Fitting a helical minibinder to ribosome-binding factor A

Ribosome-binding factor A from a Bacillota bacterium posed a problem of mixed chemistry. The site ran from a region of strands and loops, where a phenylalanine and a methionine lay among polar groups, to a helix bearing leucines, isoleucines and charged residues. A binder had to cover the greasy parts without stranding polar groups that would otherwise bond to water. Every structure and every binding outcome described here was computed, not measured.

Target sequence: MKQRALRISTVIKNVVSNLIQNEIRDPRIGFVSVSDVEVSGDLRLAKIYISPMGTDEEKQASMAGLESAKGMIRTAIGQAVKLKYTPEIQLIQDDSIARGSELLDLINKVTAPKEQEEEKE

Starting binder, 76 residues: QRYSERYLKRIERYLEMMENYLEELEEALDEFEERGGDPEEIEELKDEVEEFRDFLAQNYDAFERNRRLNRRRRRQ

Structure prediction before any mutation:
Amino acid sequence: MKQRALRISTVIKNVVSNLIQNEIRDPRIGFVSVSDVEVSGDLRLAKIYISPMGTDEEKQASMAGLESAKGMIRTAIGQAVKLKYTPEIQLIQDDSIARGSELLDLINKVTAPKEQEEEKE
Amino acid sequence: QRYSERYLKRIERYLEMMENYLEELEEALDEFEERGGDPEEIEELKDEVEEFRDFLAQNYDAFERNRRLNRRRRRQ
Repeated sequence: MKQRALRISTVIKNVVSNLIQNEIRDPRIGFVSVSDVEVSGDLRLAKIYISPMGTDEEKQASMAGLESAKGMIRTAIGQAVKLKYTPEIQLIQDDSIARGSELLDLINKVTAPKEQEEEKE
Repeated sequence: QRYSERYLKRIERYLEMMENYLEELEEALDEFEERGGDPEEIEELKDEVEEFRDFLAQNYDAFERNRRLNRRRRRQ
């Protein structure tokens, strides 16, 4: 069950990446990459994590262009994976700079000494 | 897809910013480990930093491919 979903997610990642690079022609779509694909255990939902680059406005435009192409994306997936039911598609924005910043904050937080408490003692 | 040189330079700066974050992440993680941070937490954070590193490498590869295509077009 889990291995089939992982295998399908790899196929979807490759199909969507290729489609974005070679087939989708929407000027709103800037530089984007597919960071991950998660397929539900029942194979009915595919979460496709997209990492757009640029300014906030450029990222928003890229996601809007990809949402407009959602039908094309689902069709390509259905042709590639040959499942009884083509999974529903959910496009999820993944912000790599924000993720990097948040991860850095987390590491610094767990590393920092409790200066305020030490000073009170 | 076709991208202007100005846009590609902006994407390059974005990737350089990610690279700077990666360096800071690696230094912060080393400091956490040096201060005797929880080994299980260190391993989880190392995995996340490695995912960030792998993602950055993939994007640099894609960026370099696009930059080579643009340079060939400009010369022609």

In the starting model, the binder's first helix reached from target Phe31 and Met53 along the target helix to Thr111, and its second helix ran back alongside. Each mutant was made from, and compared with, the best design up to that point, called the working design.

Think of L15I as a predicted downgrade to binding. Leu15, in the binder's first helix, had rested against target Met53, and the mutant could not be placed reliably on the target. Isoleucine is just as greasy but branches closer to the backbone, so shape probably mattered here. Leucine stayed.

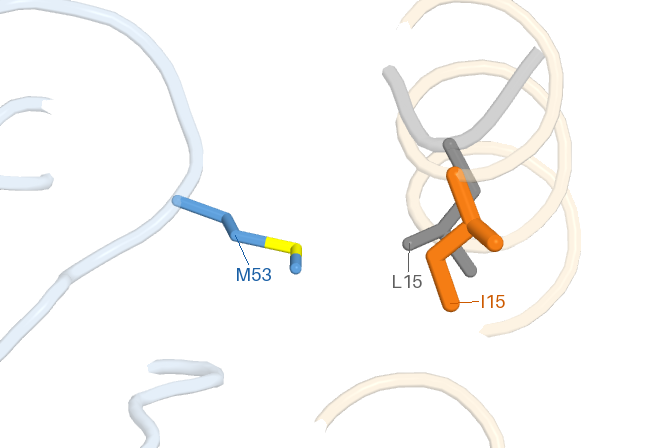
L15I beside target Met53, with the old side chain in gray, the new one in orange and target residues in blue. Dashes in these pictures mark polar contacts in a single prediction; some don't hold up in repeat predictions, and the text doesn't count them.

The Y7R+E24D+F32L+N66T mutant was predicted to bind less tightly than the working design. Binder Tyr7 had touched target Gly30, Phe31 and Glu58 and hydrogen-bonded to the Phe31 backbone. Binder Glu24, Phe32 and Asn66 had met target Leu104, Val110 with Thr111, and Phe31, respectively. No dependable complex emerged, so no single mutation could be blamed, and all were dropped.

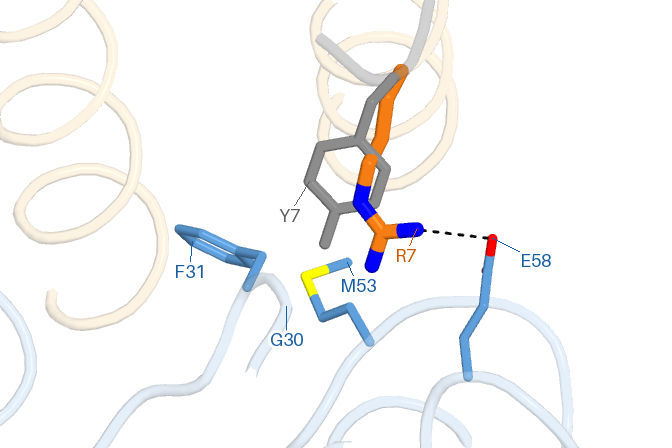
Y7R with target Gly30, Phe31, Met53 and Glu58.

Next to the working design, N59F bound worse in the prediction. Asn59, in the binder's second helix, had hydrogen-bonded to target Ser33 and touched Met53. The mutant's placement was uncertain, but a phenyl ring cannot make that bond and may have been too bulky. Asparagine was retained.

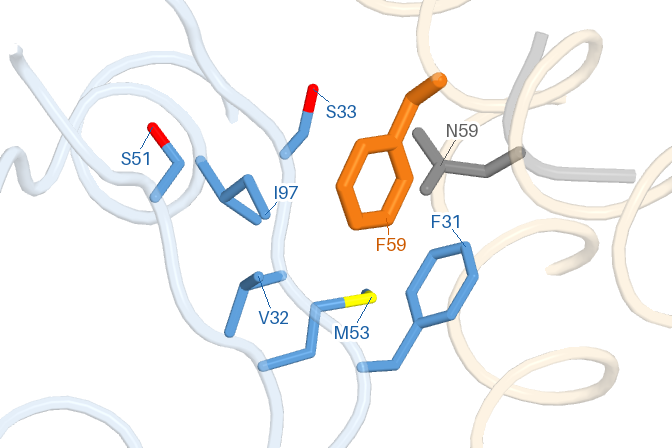
N59F among target Phe31, Ser33, Met53 and their neighbors.

Swapping in R35I left predicted binding about where it was. Arg35, toward the end of the binder's first helix, had only grazed target Thr111, Ala112 and Pro113. Isoleucine settled against Thr111, but this peripheral contact brought no clear benefit and the mutation was not kept.

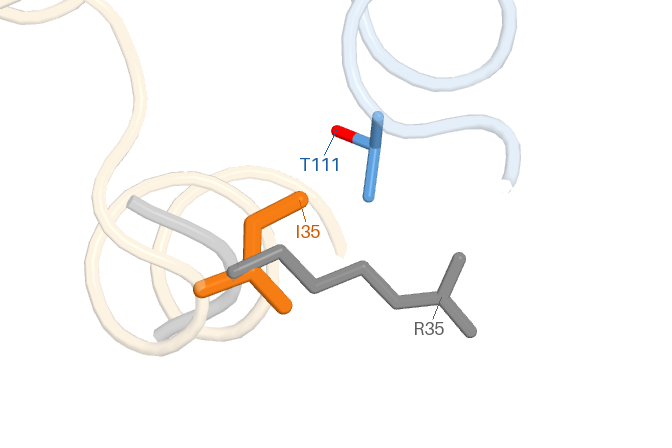
R35I beside target Thr111, with the two designs superimposed.

Y7D amounted to a downgrade in predicted binding. Binder Tyr7 had covered target Gly30, Phe31 and Glu58, and without it the model found no convincing arrangement. Aspartate probably reached too little of that surface, and it would also bring a negative charge near Glu58. Tyrosine remained.

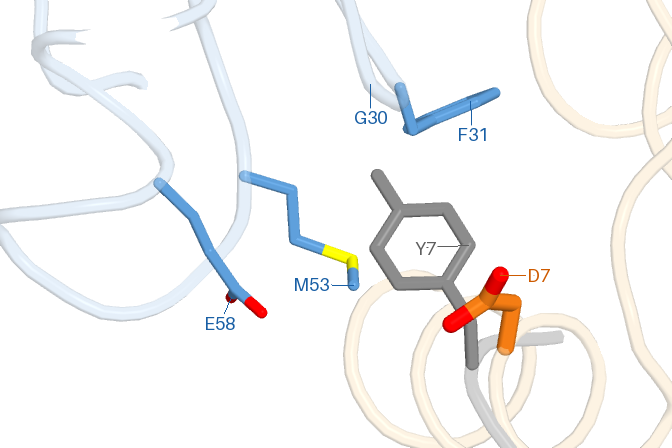
Y7D with target Gly30, Phe31, Met53 and Glu58.

The A28N mutant was expected to bind less tightly than the working design. Ala28, in the binder's first helix, had lain against target Ile107, whereas the mutant had no trustworthy position on the target. A larger, polar amide plausibly suited that hydrocarbon neighbor poorly, and alanine was kept.

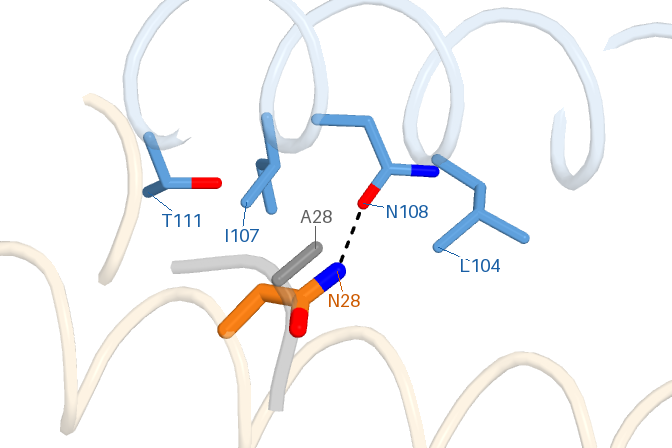
A28N near target Leu104, Ile107, Asn108 and Thr111.

Compared with the working design, L25S was predicted to bind better. Binder Leu25 had touched target Leu103 and Leu104, while serine reached only Leu103. Contacts shifted elsewhere too: binder Tyr14, Met18 and Leu45 gained target Gly54, Met53 and Val110, respectively, while binder Ala28, Glu31 and Phe32 lost contacts along the target helix. The smaller side chain may have let the binder seat itself differently. L25S was carried forward.

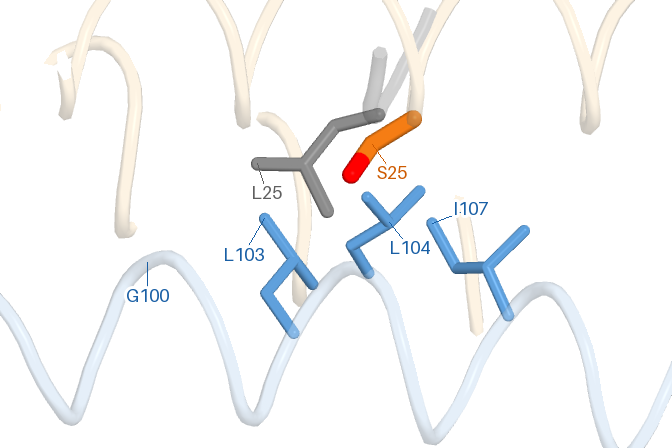
L25S facing target Gly100, Leu103, Leu104 and Ile107.

With Y3F, the binder came out stronger in the prediction. Tyr3, in the binder's opening loop, had touched target Gly30 and hydrogen-bonded to its backbone. Phenylalanine gave up the bond but lay against both Gly30 and Phe31, suggesting that ring contact was worth more here than the hydroxyl. It joined the working design.

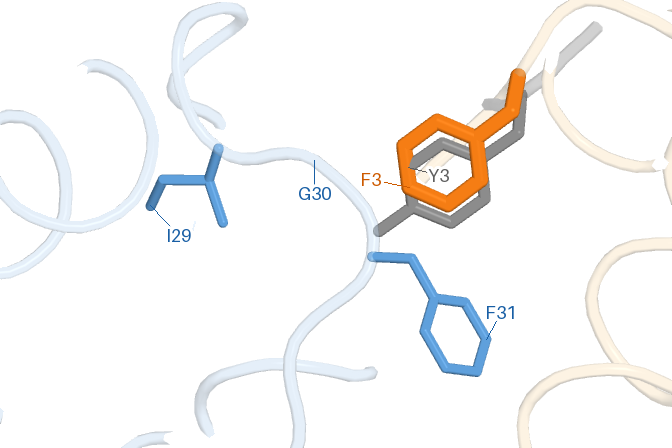
Y3F beside target Ile29, Gly30 and Phe31.

Y21A+R35Y+F52L+F55M was a step down in predicted binding. Binder Tyr21 had covered target Gly100, Ser101 and Leu104, but alanine merely brushed Leu104. Binder Tyr35 lacked the hydrogen bond that Arg35 had by then formed with the target's Thr111 backbone. In the binder's second helix, Leu52 traded target Arg99 and Leu103 for Ile97 and Leu104, and Met55 traded Ser35 and Ser51 for Ile97. Removing several rings from the interface may have been costly, though their effects could not be separated. The set was discarded.

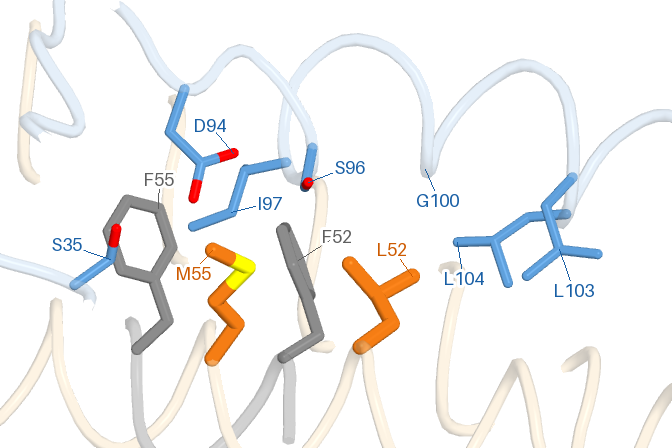
F52L+F55M near target Ser35, Ser96, Ile97, Gly100, Leu103 and Leu104.

The Y14E mutant was predicted to bind more tightly than the working design. Tyr14, in the binder's first helix, had touched target Met53, Gly54 and Ile97. Glutamate kept Met53 and hydrogen-bonded to the Gly54 backbone, so its carbon stem and polar tip seemed well matched to this loop. Elsewhere, binder Arg65 gained a hydrogen bond to target Gln21, and binder Gln58 lost one to the target's Val34 backbone. Y14E was adopted.

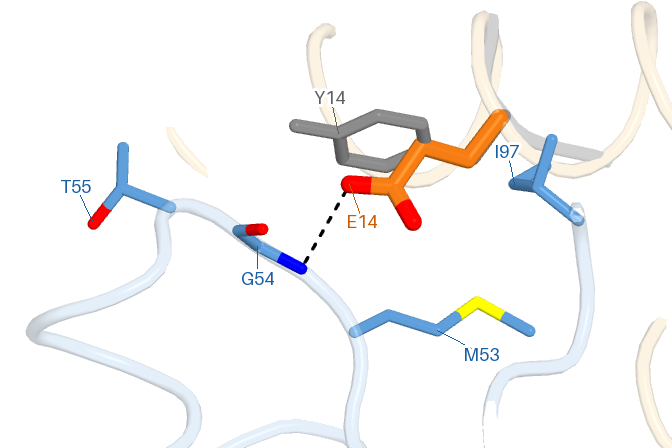
Y14E with target Met53, Gly54, Thr55 and Ile97.

Next to the working design, E24Q bound about equally well in the model. Glutamate and glutamine at binder position 24 both leaned on target Leu104, presumably through the carbon stem they share, and the charge appeared to matter little. The working design was unchanged.

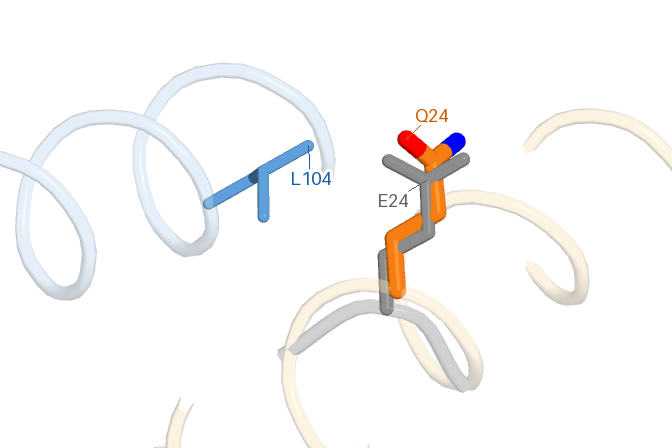
E24Q beside target Leu104.

Swapping in Y7F+E24Q+S25A+R35K gave a weaker predicted binder. Binder Tyr7 had been hydrogen-bonding to the backbone of target Phe31 and Met53, whereas phenylalanine touched Phe31 and Glu58 without those bonds. Binder Gln24 kept target Leu104 and Ala25 added it, while Lys35 lost the bond to target Thr111. Binder Glu51 also came close to the like-charged target Asp36. Lost hydrogen bonds were a plausible cause, but not an isolated one, and nothing was kept.

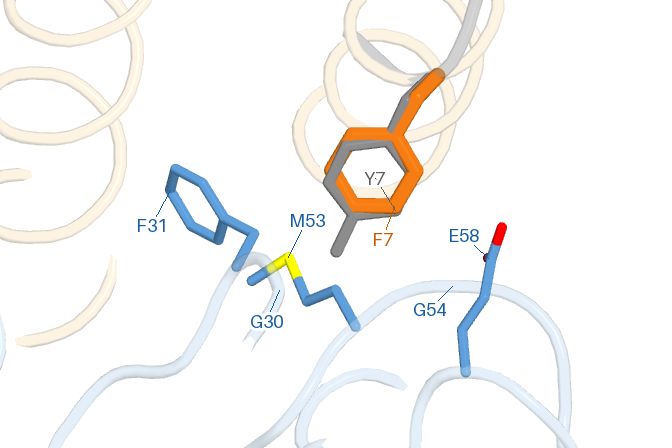
Y7F with target Gly30, Phe31, Met53, Gly54 and Glu58.

Think of Y7F+R10K+R35N+R65L as a large predicted downgrade. Binder Lys10 preserved the salt bridge that arginine had made with target Glu58. However, binder Phe7 again lacked the backbone bonds, Asn35 found no lasting partner, and Leu65 touched target Gln21 where arginine had hydrogen-bonded to it. Together these polar losses may explain the drop. The mutant was set aside.

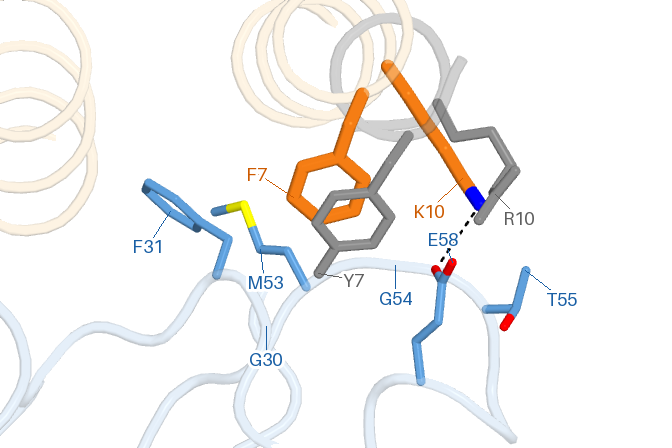
Y7F+R10K near target Phe31, Met53, Thr55 and Glu58.

The S25F mutant was predicted to bind far less tightly than the working design. Binder Ser25 had touched only target Leu103, while phenylalanine also reached Gly100, Leu104 and Ile107. Yet binder Tyr7 lost its bond to the target's Met53 backbone, and binder Val49 and Phe52 lost target Leu103 and Arg99, respectively. The ring probably acted as a wedge, adding local contact at the expense of the overall fit, which agreed with serine outperforming leucine. Serine stayed.

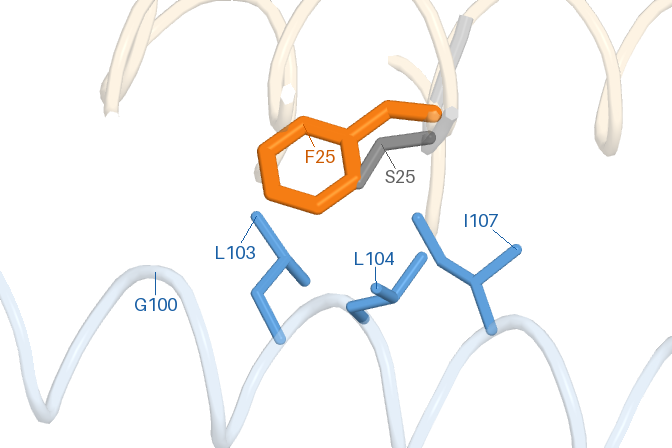
S25F facing target Gly100, Leu103, Leu104 and Ile107.

Against the working design, I11F+F32P+L45D+R65M bound far worse in the prediction. Binder Ile11 had touched target Phe31 and Met53, Phe32 had met Thr111, Leu45 had covered Leu106, Ile107 and Val110, and Arg65 had bonded to Gln21. No credible complex was obtained. Proline in a helix and aspartate against a greasy patch were both likely liabilities, though neither was tested alone. All were rejected.

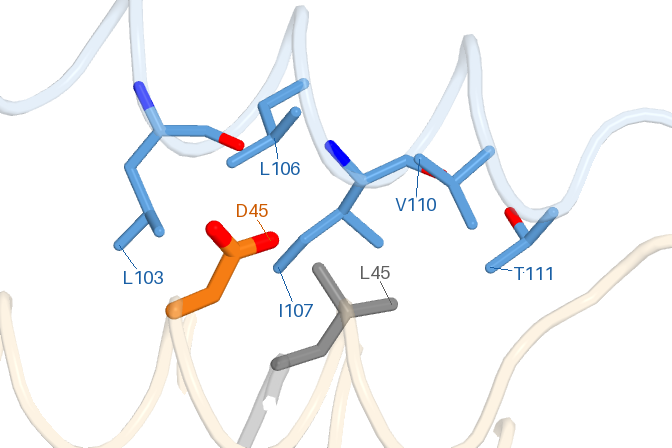
L45D near target Leu103, Leu106, Ile107 and Val110, with the two designs superimposed.

Introducing M17E+E48A+F52Y+A62I produced a stronger predicted binder. Binder Tyr52 kept phenylalanine's contacts with target Arg99, Gly100 and Leu103 and added hydrogen bonds to the backbone of Ser96 and Gly100. Binder Ile62 reached beyond alanine's partner, target Phe31, to Gln21 and Ser33, although binder Arg65 lost its bond to Gln21. Binder position 17 still touched target Ile97, and position 48 still only skimmed Leu103. The hydroxyl and the fuller packing were attractive explanations, but the credit belonged to the whole set, which was carried forward.

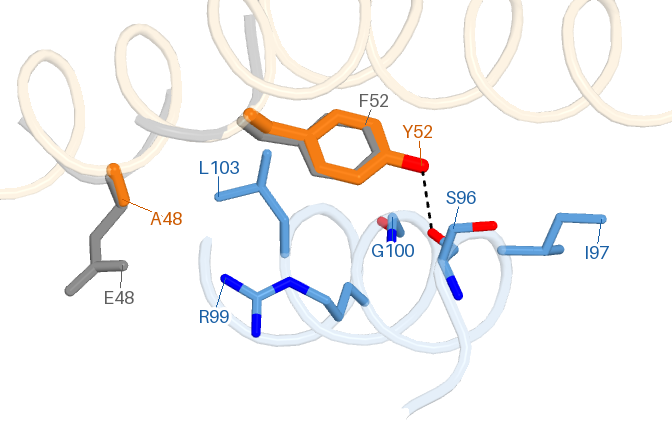
F52Y+E48A along target Ser96, Ile97, Arg99, Gly100 and Leu103.

I11P counted as a downgrade to predicted binding. Proline at binder position 11 still touched target Phe31 and Met53, as isoleucine had. However, binder Phe3 left target Gly30 and Phe31, and binder Tyr7 lost its bond to the Phe31 backbone. Proline probably distorted the start of the helix, and a new salt bridge from binder Glu14 to target Lys59 did not compensate. Isoleucine was retained.

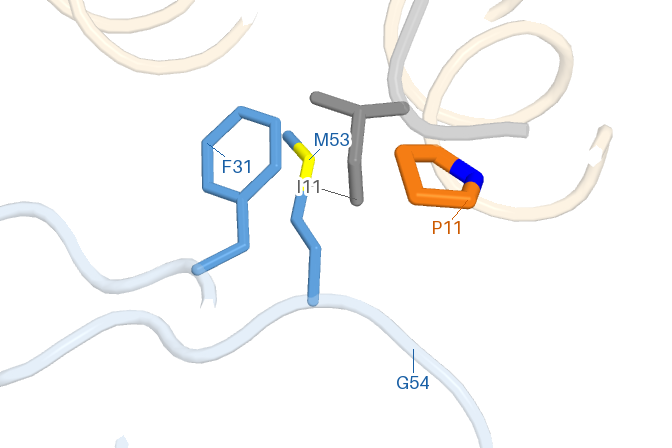
I11P with target Phe31, Met53 and Gly54.

The Y21L+E24Q+E31K+R35L mutant was predicted to bind more tightly than the working design. Binder Leu21 kept target Ile97, Gly100 and Ser101 but released Leu104, which binder Gln24 still touched. Binder Glu31 had lacked a stable partner, whereas lysine met target Thr111 and formed a salt bridge with Glu115. Binder Leu35 exchanged arginine's bond to Thr111 for contact with target Lys114, Glu115 and Glu118, presumably along their carbon stems. A longer grip on the target helix may have outweighed the loss of binder Tyr52's bond to target Gly100. No mutation was singled out, though E24Q alone had earlier been neutral. The set was adopted.

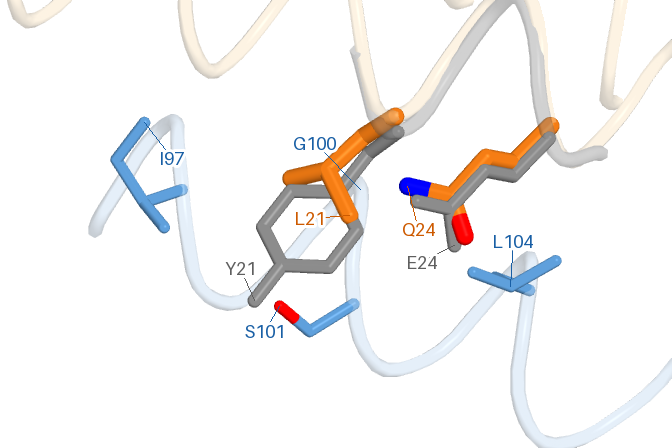
Y21L+E24Q along target Ile97, Gly100, Ser101 and Leu104.

That mutant was the best design overall, with predicted binding far better than at the start and a confidently modelled interface. It carried Y3F+Y14E+M17E+Y21L+E24Q+L25S+E31K+R35L+E48A+F52Y+A62I.

Final binder: QRFSERYLKRIERELEEMENLLEQSEEALDKFEELGGDPEEIEELKDAVEEYRDFLAQNYDIFERNRRLNRRRRRQ

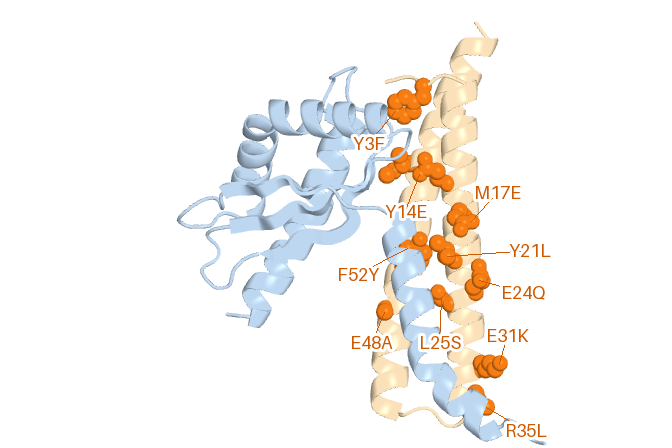
The final complex, with the target in pale blue, the binder in pale orange and side chains that differ from the start as orange spheres.

Around target Phe31 and Met53, the predictions favored hydrophobic cover from binder Phe3, Ile11 and Leu15, combined with well-placed polar groups: binder Tyr7 and Glu14 bonding to the target backbone, and Asn59 to target Ser33. A positive residue at binder position 10 paired with target Glu58. Along the target helix, they favored small side chains at binder positions 25 and 28, facing Leu103 and Ile107, with binder Leu45 covering target Leu106 and Ile107.

Support for binder Leu21, Tyr52 and Ile62, and for Lys31 and Leu35 near target Glu115, came only from combined mutations. Binder position 24 accepted either glutamate or glutamine. The predictions argued against bulk at binder position 25, asparagine at 28, isoleucine at 15, proline in the first helix, and replacements that removed the hydrogen bonds of Tyr7 or Asn59. Extra contact at one position was no advantage when the rest of the modelled interface had to give way for it.